A phenylalanine on a strand near the N-terminus sits at the centre of this site on a DapH/DapD/GlmU-related protein from Aliarcobacter. A 73-residue minibinder pairs its second strand with that strand and lays its first helix alongside. All structures and effects on binding here are computed predictions, not measurements.

Target sequence: MFVYIKNGLHFDNAKSLQFGKGMFINKNVFFEGSGNVSIGDSVQIGPNVQFLTTNHKDRTKDEVDDIKIGNNVWIGAGCIILPGSEIGDNINIAAGSIVKGKILDGNLWAGSPAVKKR

Starting binder: EELEIEAKNEEALREVLMYVLEFLAERGAKNVDLDQDETRLRLRGEMSEEDADELAEELRRDFRDKGVTVRRR

Computed backbone of the complex, before any changes:
């Protein structure tokens, strides 16, 4: 039944966010809300994580894609979650990773871009 | 607009936080900063003065039994 946060949570558009239960949000997490970010239950977000829903295709055009995150997910410190990313259930993202695309199975993903490690 | 919210314990503040997040989403608040330290929650964001006043009043009213105090700054 809980959302727990630390200092520095910033979101530019509150209407764009949906959270499940059992969330922990560490320091200095940012949600960029041109598109929607939906997050399931029991998700832990490390410090300095950014959720970006806008892709600046060029200087005159922005494209927006939603982010979806499932249940029982751990996102390590400093990760960047790019527009259109989808993370499934029971996934760990190693600190410092850049997530793009679909991460739907396995256990641990890491890197820039993040790839399945296990 | 800025509110400083204190609750009697961390468990009470978690209930307040859920209420605050729902309120902000319903009213479409922009550029929101939230800081929580133990039993204190500081909220800053772009919302109307009327919405900020209403949130403060609702928190004082609905969470009185949880020791909630709210200061508009």
């Amino acid at each position: 039944m809980f959302v727990y946060i630390k200092n520095g949570l910033h979101f530019d558009n509150a209407k764009s966010l949906q959270f499940g239960k059992g969330m922990f949000i560490n320091k200095n997490v940012f949600f960029e809300g041109s598109g929607n970010v939906s997050i399931g239950d029991s998700v832990q977000i490390g410090p300095n994580v950014q959720f970006l829903t806008t892709n600046h295709k060029d200087r005159t055009k922005d494209e927006v894609d939603d982010i979806k995150i499932g249940n029982n997910v751990w996102i390590g410190a400093g990760c960047i979650i790019l527009p259109g990313s989808e993370i499934g259930d029971n996934i760990n993202i190693a600190a410092g990773s850049i997530v793009k695309g679909k991460i739907l199975d396995g256990n641990l993903w890491a890197g820039s871009p993040a790839v399945k490690k296990r | 607009e800025e509110l400083e919210i204190e609750a009697k314990n961390e468990e009470a503040l978690r209930e307040v936080l859920m209420y605050v997040l729902e309120f902000l989403a319903e009213r479409g608040a922009k550029n929101v900063d939230l800081d929580q330290d133990e039993t204190r929650l500081r909220l800053r964001g772009e919302m109307s003065e009327e919405d900020a006043d209403e949130l403060a009043e609702e928190l004082r009213r609905d969470f009185r039994d949880k020791g909630v105090t709210v200061r508009r700054r």

Each mutant is compared with its parent, the best design so far. Residues belong to the binder unless marked as the target's.

On the second strand, Val32 pairs with and packs against target Phe11, while Gln36 rests on target Ile5. Would Val32Gln/Gln36Ser be a step backward? Yes, predicted binding worsens greatly, and no reliable pose emerges. A polar group beside the phenylalanine may be costly, but neither substitution is isolated.

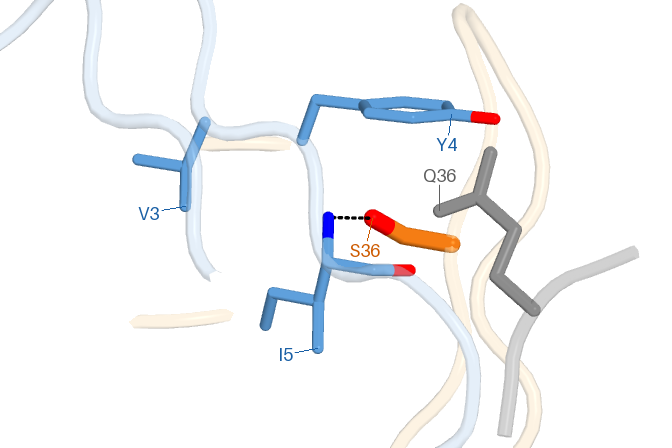
Gln36Ser near target Val3, Tyr4 and Ile5, with the old side chain gray, the new one orange and target residues blue. These views use one predicted model apiece and draw its polar contacts as dashes; some don't hold up in repeat predictions, and the text doesn't count them.

Arg14 and Met18 on the helix touch target Phe2 and Val3 respectively; Gln36 meets target Ile5, which Leu41 grazes. What does Arg14Lys/Met18Leu/Gln36Tyr/Leu41Phe do to binding? It weakens predicted binding sharply. The binder cannot be placed confidently, perhaps because the new rings crowd target Ile5.

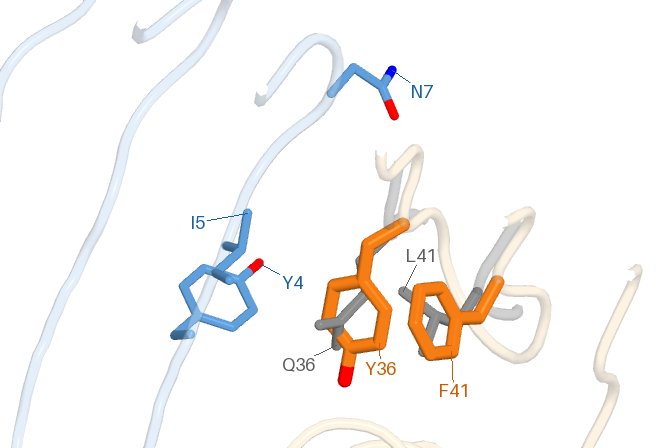
Gln36Tyr/Leu41Phe beside target Tyr4, Ile5 and Asn7.

Is Gln36Leu alone, against target Ile5, favourable or unfavourable? Unfavourable, by prediction. Leucine keeps that contact and adds a backbone hydrogen bond to target Asn7, while Leu21 loses target Val3. Extra hydrophobicity here apparently does not help.

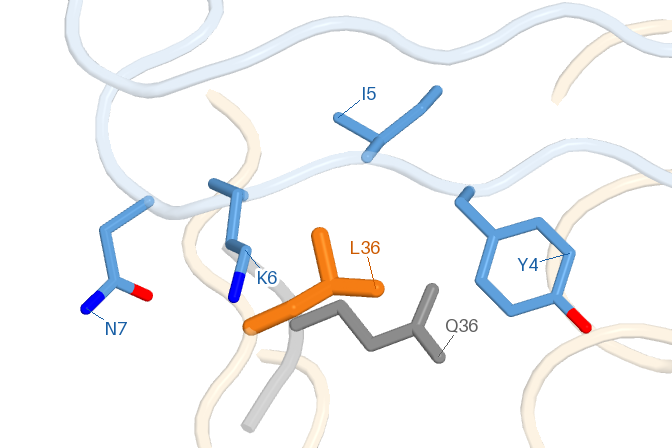
Gln36Leu with target Tyr4 through Asn7.

Leu24, on the helix, only brushes target Phe11 and Ala14. Can you tell whether Leu24Tyr damages the interface? Yes, modelled binding suffers badly. With no dependable pose, a shortage of room for the ring is only a guess.

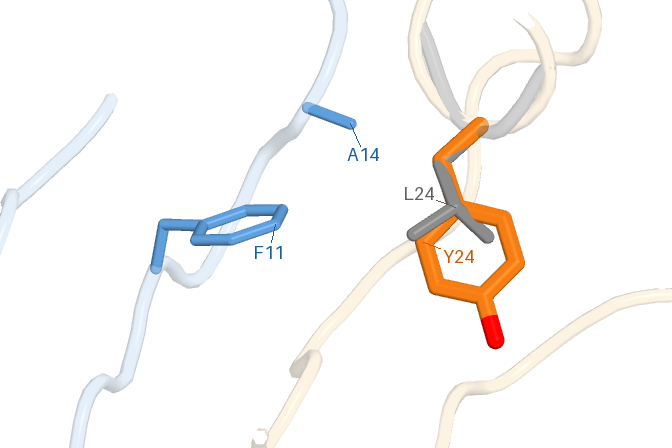
Leu24Tyr near target Phe11 and Ala14.

Neighbouring Ala25 lies just within reach of target Ala14 and Lys15. Would Ala25Gly set the binder back? No, the prediction is more like standing still. Glycine keeps the same faint contacts, suggesting that the methyl group contributes little. The parent is retained.

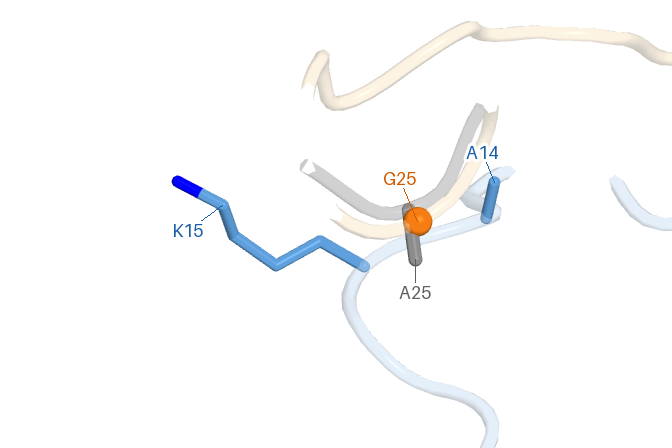
Ala25Gly opposite target Ala14 and Lys15.

Leu17 and Leu21 together cover target Val3, Ile5 and Phe11, Ala25 skirts target Ala14, and Asp33 hydrogen-bonds to target His10. What does Leu17Trp/Leu21Val/Ala25Phe/Asp33Asn do? Expected binding falls steeply, with no trustworthy pose. Reshaping so much of the helix face may spoil its fit.

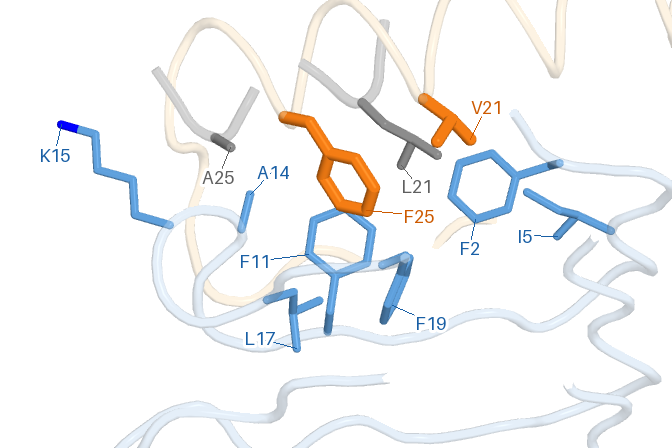
Leu21Val/Ala25Phe among target residues including Phe11, Ala14 and Phe19.

Is Ala25Gly/Gln36Phe, altering the light touch on target Ala14 and the contact with target Ile5, favourable or unfavourable? Strongly unfavourable in the prediction, which settles on no clear complex. Since the glycine alone is neutral, the bulky ring is the likelier cause.

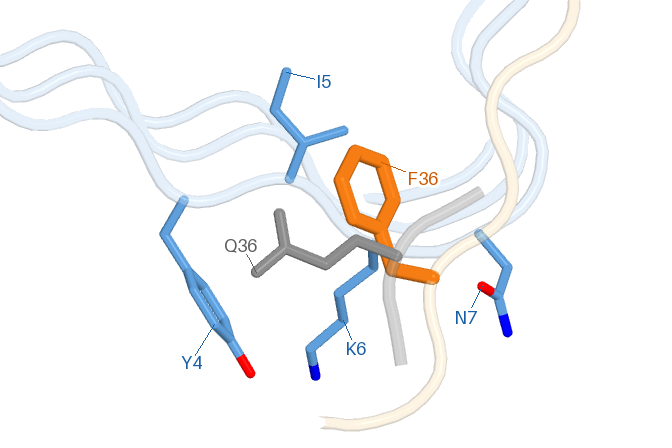
Gln36Phe alongside target Tyr4 through Asn7.

Arg14 touches target Phe2, Leu34 target Leu9 and Phe11, and Gln36 target Ile5; Asp37 has no lasting partner. Does Arg14Met/Leu34Ile/Gln36Asn/Asp37Glu damage the interface? No, it is predicted to benefit binding, and this mutant becomes the parent. Met14 lies against target Tyr4, to which Glu10 now hydrogen-bonds. Ile34 pairs with the backbone of target Gly8 and Leu9. Asn36 hydrogen-bonds to the backbone of target Ile5, and through its own backbone to target Asn7. The shorter amide may suit the strand's end, though no substitution can claim sole credit.

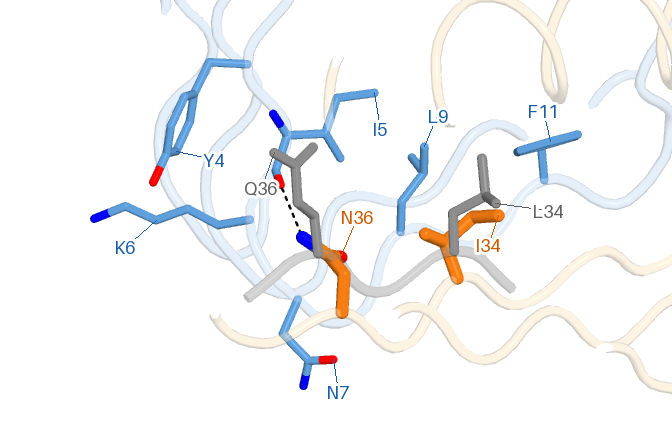
Leu34Ile/Gln36Asn with target residues including Ile5, Asn7, Leu9 and Phe11.

In the loop, Lys30 hydrogen-bonds to target Asn13, and Asn31 pairs with the backbone of target Asp12. Would Lys30Tyr/Asn31Phe be a step backward? Yes, a long one for predicted binding, and the pose becomes uncertain. Aromatic rings may be poor partners for this polar stretch.

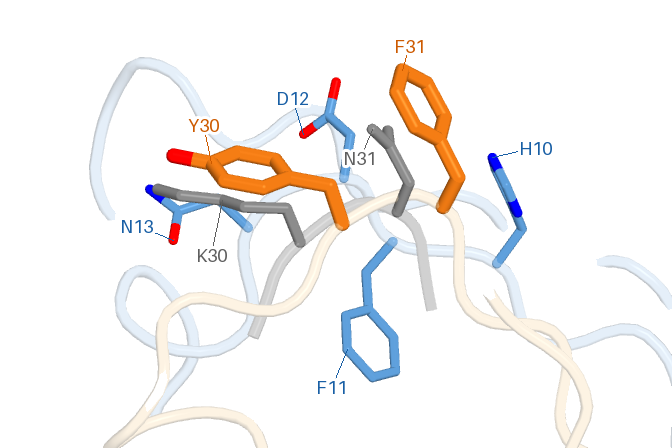
Lys30Tyr/Asn31Phe beside target His10 through Asn13.

Asp33, midway along the strand, touches and hydrogen-bonds to target His10. What does Asp33His do to binding? It strengthens computed binding and is carried forward. His33 keeps both interactions, while Val32 loses a backbone hydrogen bond to target His10. The two rings may pack well together, but the contacts alone do not explain the gain.

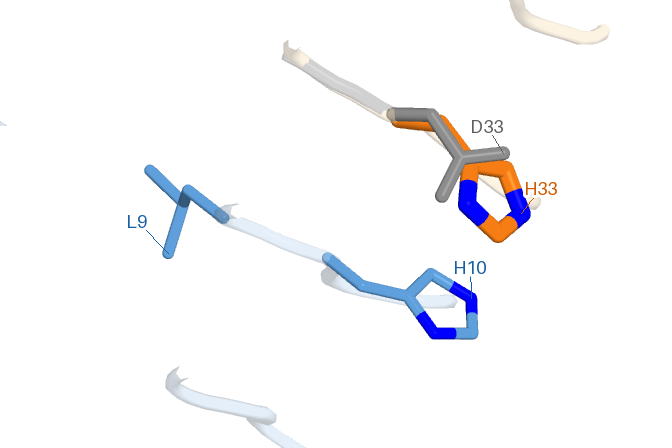
Asp33His next to target Leu9 and His10.

In this parent, Met14 meets target Met1 and Tyr4, Leu21 target Phe11 and Phe19, Lys30 target Asn13, and His33 target His10. Is Met14Phe/Leu21Val/Lys30Gln/His33Tyr favourable or unfavourable? Very unfavourable, as modelled. No reliable pose remains, and with so many contacts altered the blame cannot be assigned.

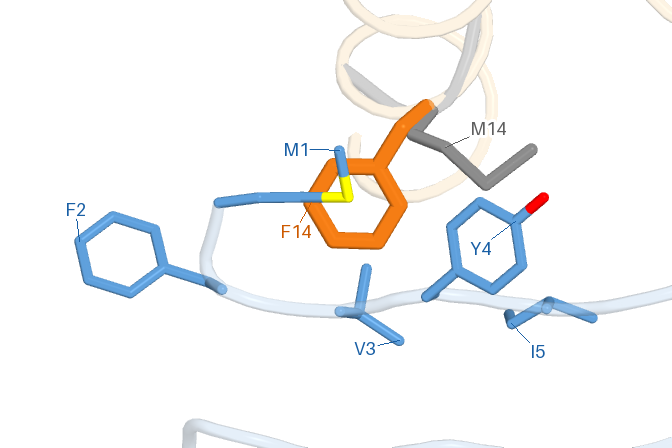
Met14Phe, laid onto the parent's pose, near target Met1 through Ile5.

Ala29 makes a backbone hydrogen bond with target Ala14. Can you tell whether Ala29Leu harms the interface? Yes, predicted binding suffers severely, leaving the placement unresolved. Although the bond needs no side chain, a large one may keep the loop from approaching.

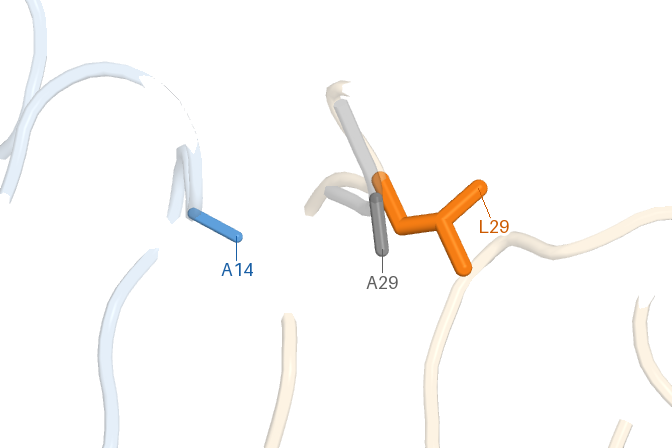
Ala29Leu beside target Ala14.

Glu11 grazes target Met1, Leu17 touches target Ile5, Lys30 bonds to target Asn13, and Val32 sits against target Phe11. Would Glu11Val/Leu17Met/Lys30Met/Val32Thr be a setback? Yes, modelled binding worsens greatly. Met17 spreads across target Val3, Tyr4 and Ile5, but Met30 and His33 lack the hydrogen bonds to target Asn13 and His10. Those losses, or threonine's hydroxyl beside target Phe11, may outweigh the added packing.

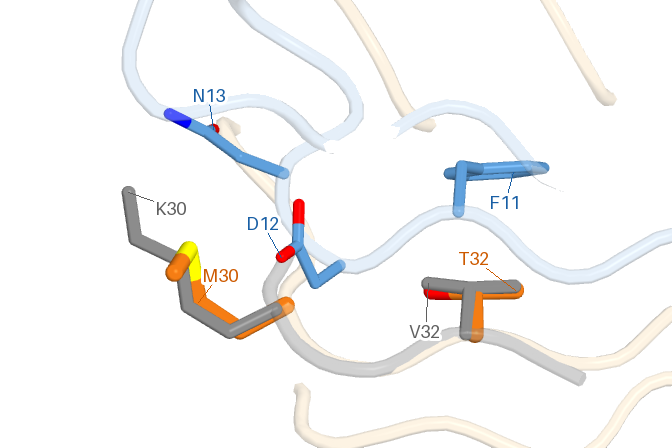
Lys30Met/Val32Thr with target Phe11, Asp12 and Asn13.

The Asn36 side chain hydrogen-bonds to the backbone of target Ile5. What does Asn36Tyr do? It weakens predicted binding markedly. Tyrosine lies against target Ile5 and Lys6 but gives up that bond, and His33 loses its bond to target His10. Bulk seems a poor exchange for a well-placed amide.

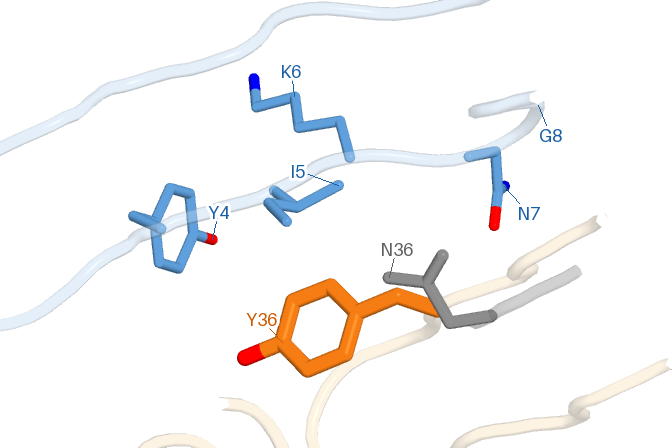
Asn36Tyr along target Tyr4 through Gly8.

Ala29, Val32, His33 and Asn36 engage target Ala14, Phe11, His10 and Ile5 respectively. Is Ala29Phe/Val32Gln/His33Arg/Asn36Tyr favourable or unfavourable? Heavily unfavourable by prediction, with no convincing pose. That fits the earlier costs of Asn36Tyr and of enlarging Ala29.

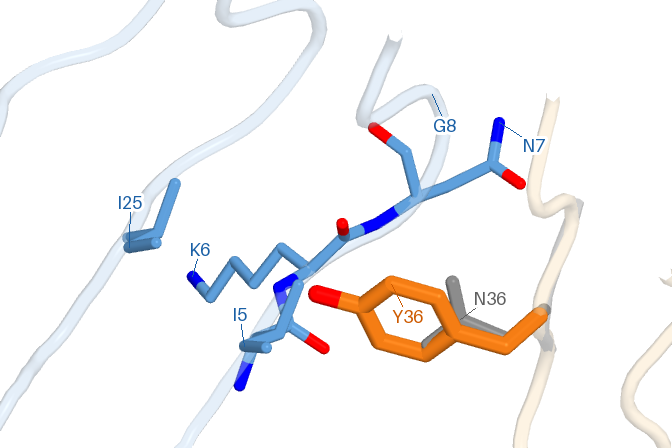
Asn36Tyr, laid onto the parent's pose, near target Ile5 through Gly8 and Ile25.

Leu17 contacts target Ile5, and Ala29 pairs with target Ala14. Does Leu17Phe/Ala29Ser damage the interface? No, binding is expected to hold, and the parent stays. Phe17 reaches target Val3, Ile5 and Leu9, and the small serine preserves the backbone bond. Lost hydrogen bonds at His33 and Ile34 may offset any gain.

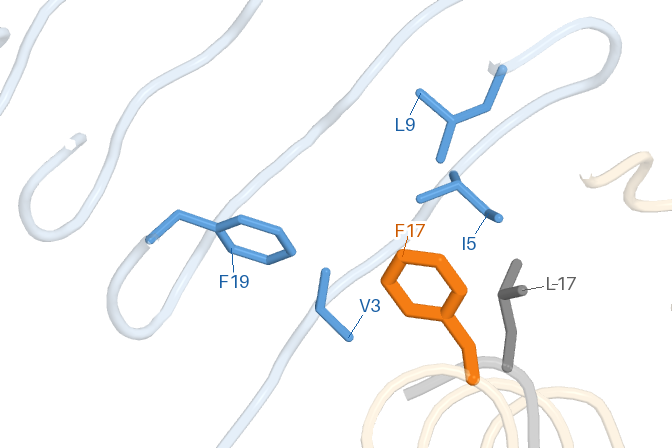
Leu17Phe among target Val3, Ile5, Leu9 and Phe19.

Met18 leans on target Phe2 and Val3, while Ala25 skims target Ala14 and Lys15. Would Met18Ala/Ala25Gly be a step backward? No, it is a predicted step forward, and both are kept. Ala18 hardly reaches target Val3, Leu17 leaves target Ile5, and Ile34 gains target Phe11. The neutrality of Ala25Gly in an earlier parent points tentatively to Met18Ala, which may let the helix settle differently.

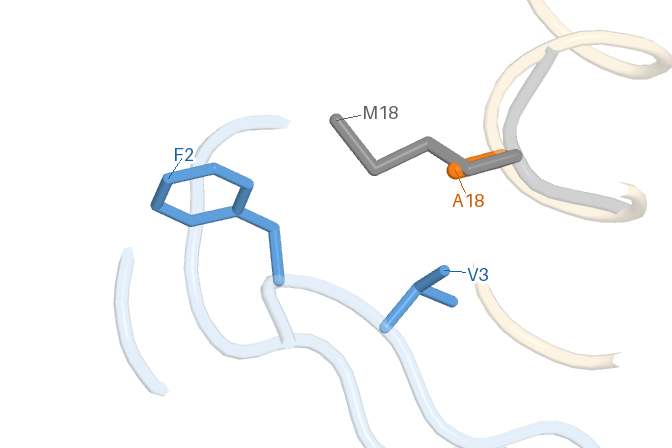
Met18Ala near target Phe2 and Val3.

This last mutant is the best overall, with a confidently modelled interface and far better predicted binding than the start. It carries Arg14Met/Met18Ala/Ala25Gly/Asp33His/Leu34Ile/Gln36Asn/Asp37Glu.

Final binder: EELEIEAKNEEALMEVLAYVLEFLGERGAKNVHIDNEETRLRLRGEMSEEDADELAEELRRDFRDKGVTVRRR

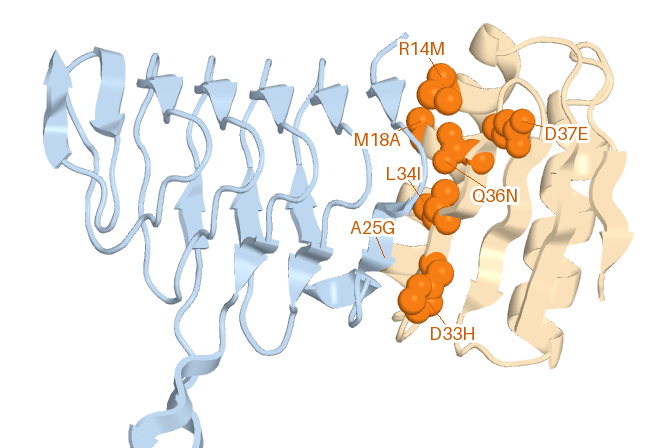
The final complex, with the target pale blue, the binder pale orange and side chains that differ from the start as orange spheres.

The predictions favour a binder whose residues 29 to 36 follow the target backbone from Ala14 to Ile5. Single substitutions support a small residue at 29, histidine at 33 against target His10, and asparagine rather than tyrosine at 36. Evidence from combined substitutions is weaker, but suggests keeping hydrogen-bonding Lys30 by target Asn13, aliphatic Leu21, Val32 and Ile34 around target Phe11, Met14 with Glu10 at target Tyr4, and small residues at 18 and 25. The predictions disfavour leucine or aromatics at 36, bulk at 29 and tyrosine at 24, and less certainly polar groups at 32 and paired rings at 30 and 31.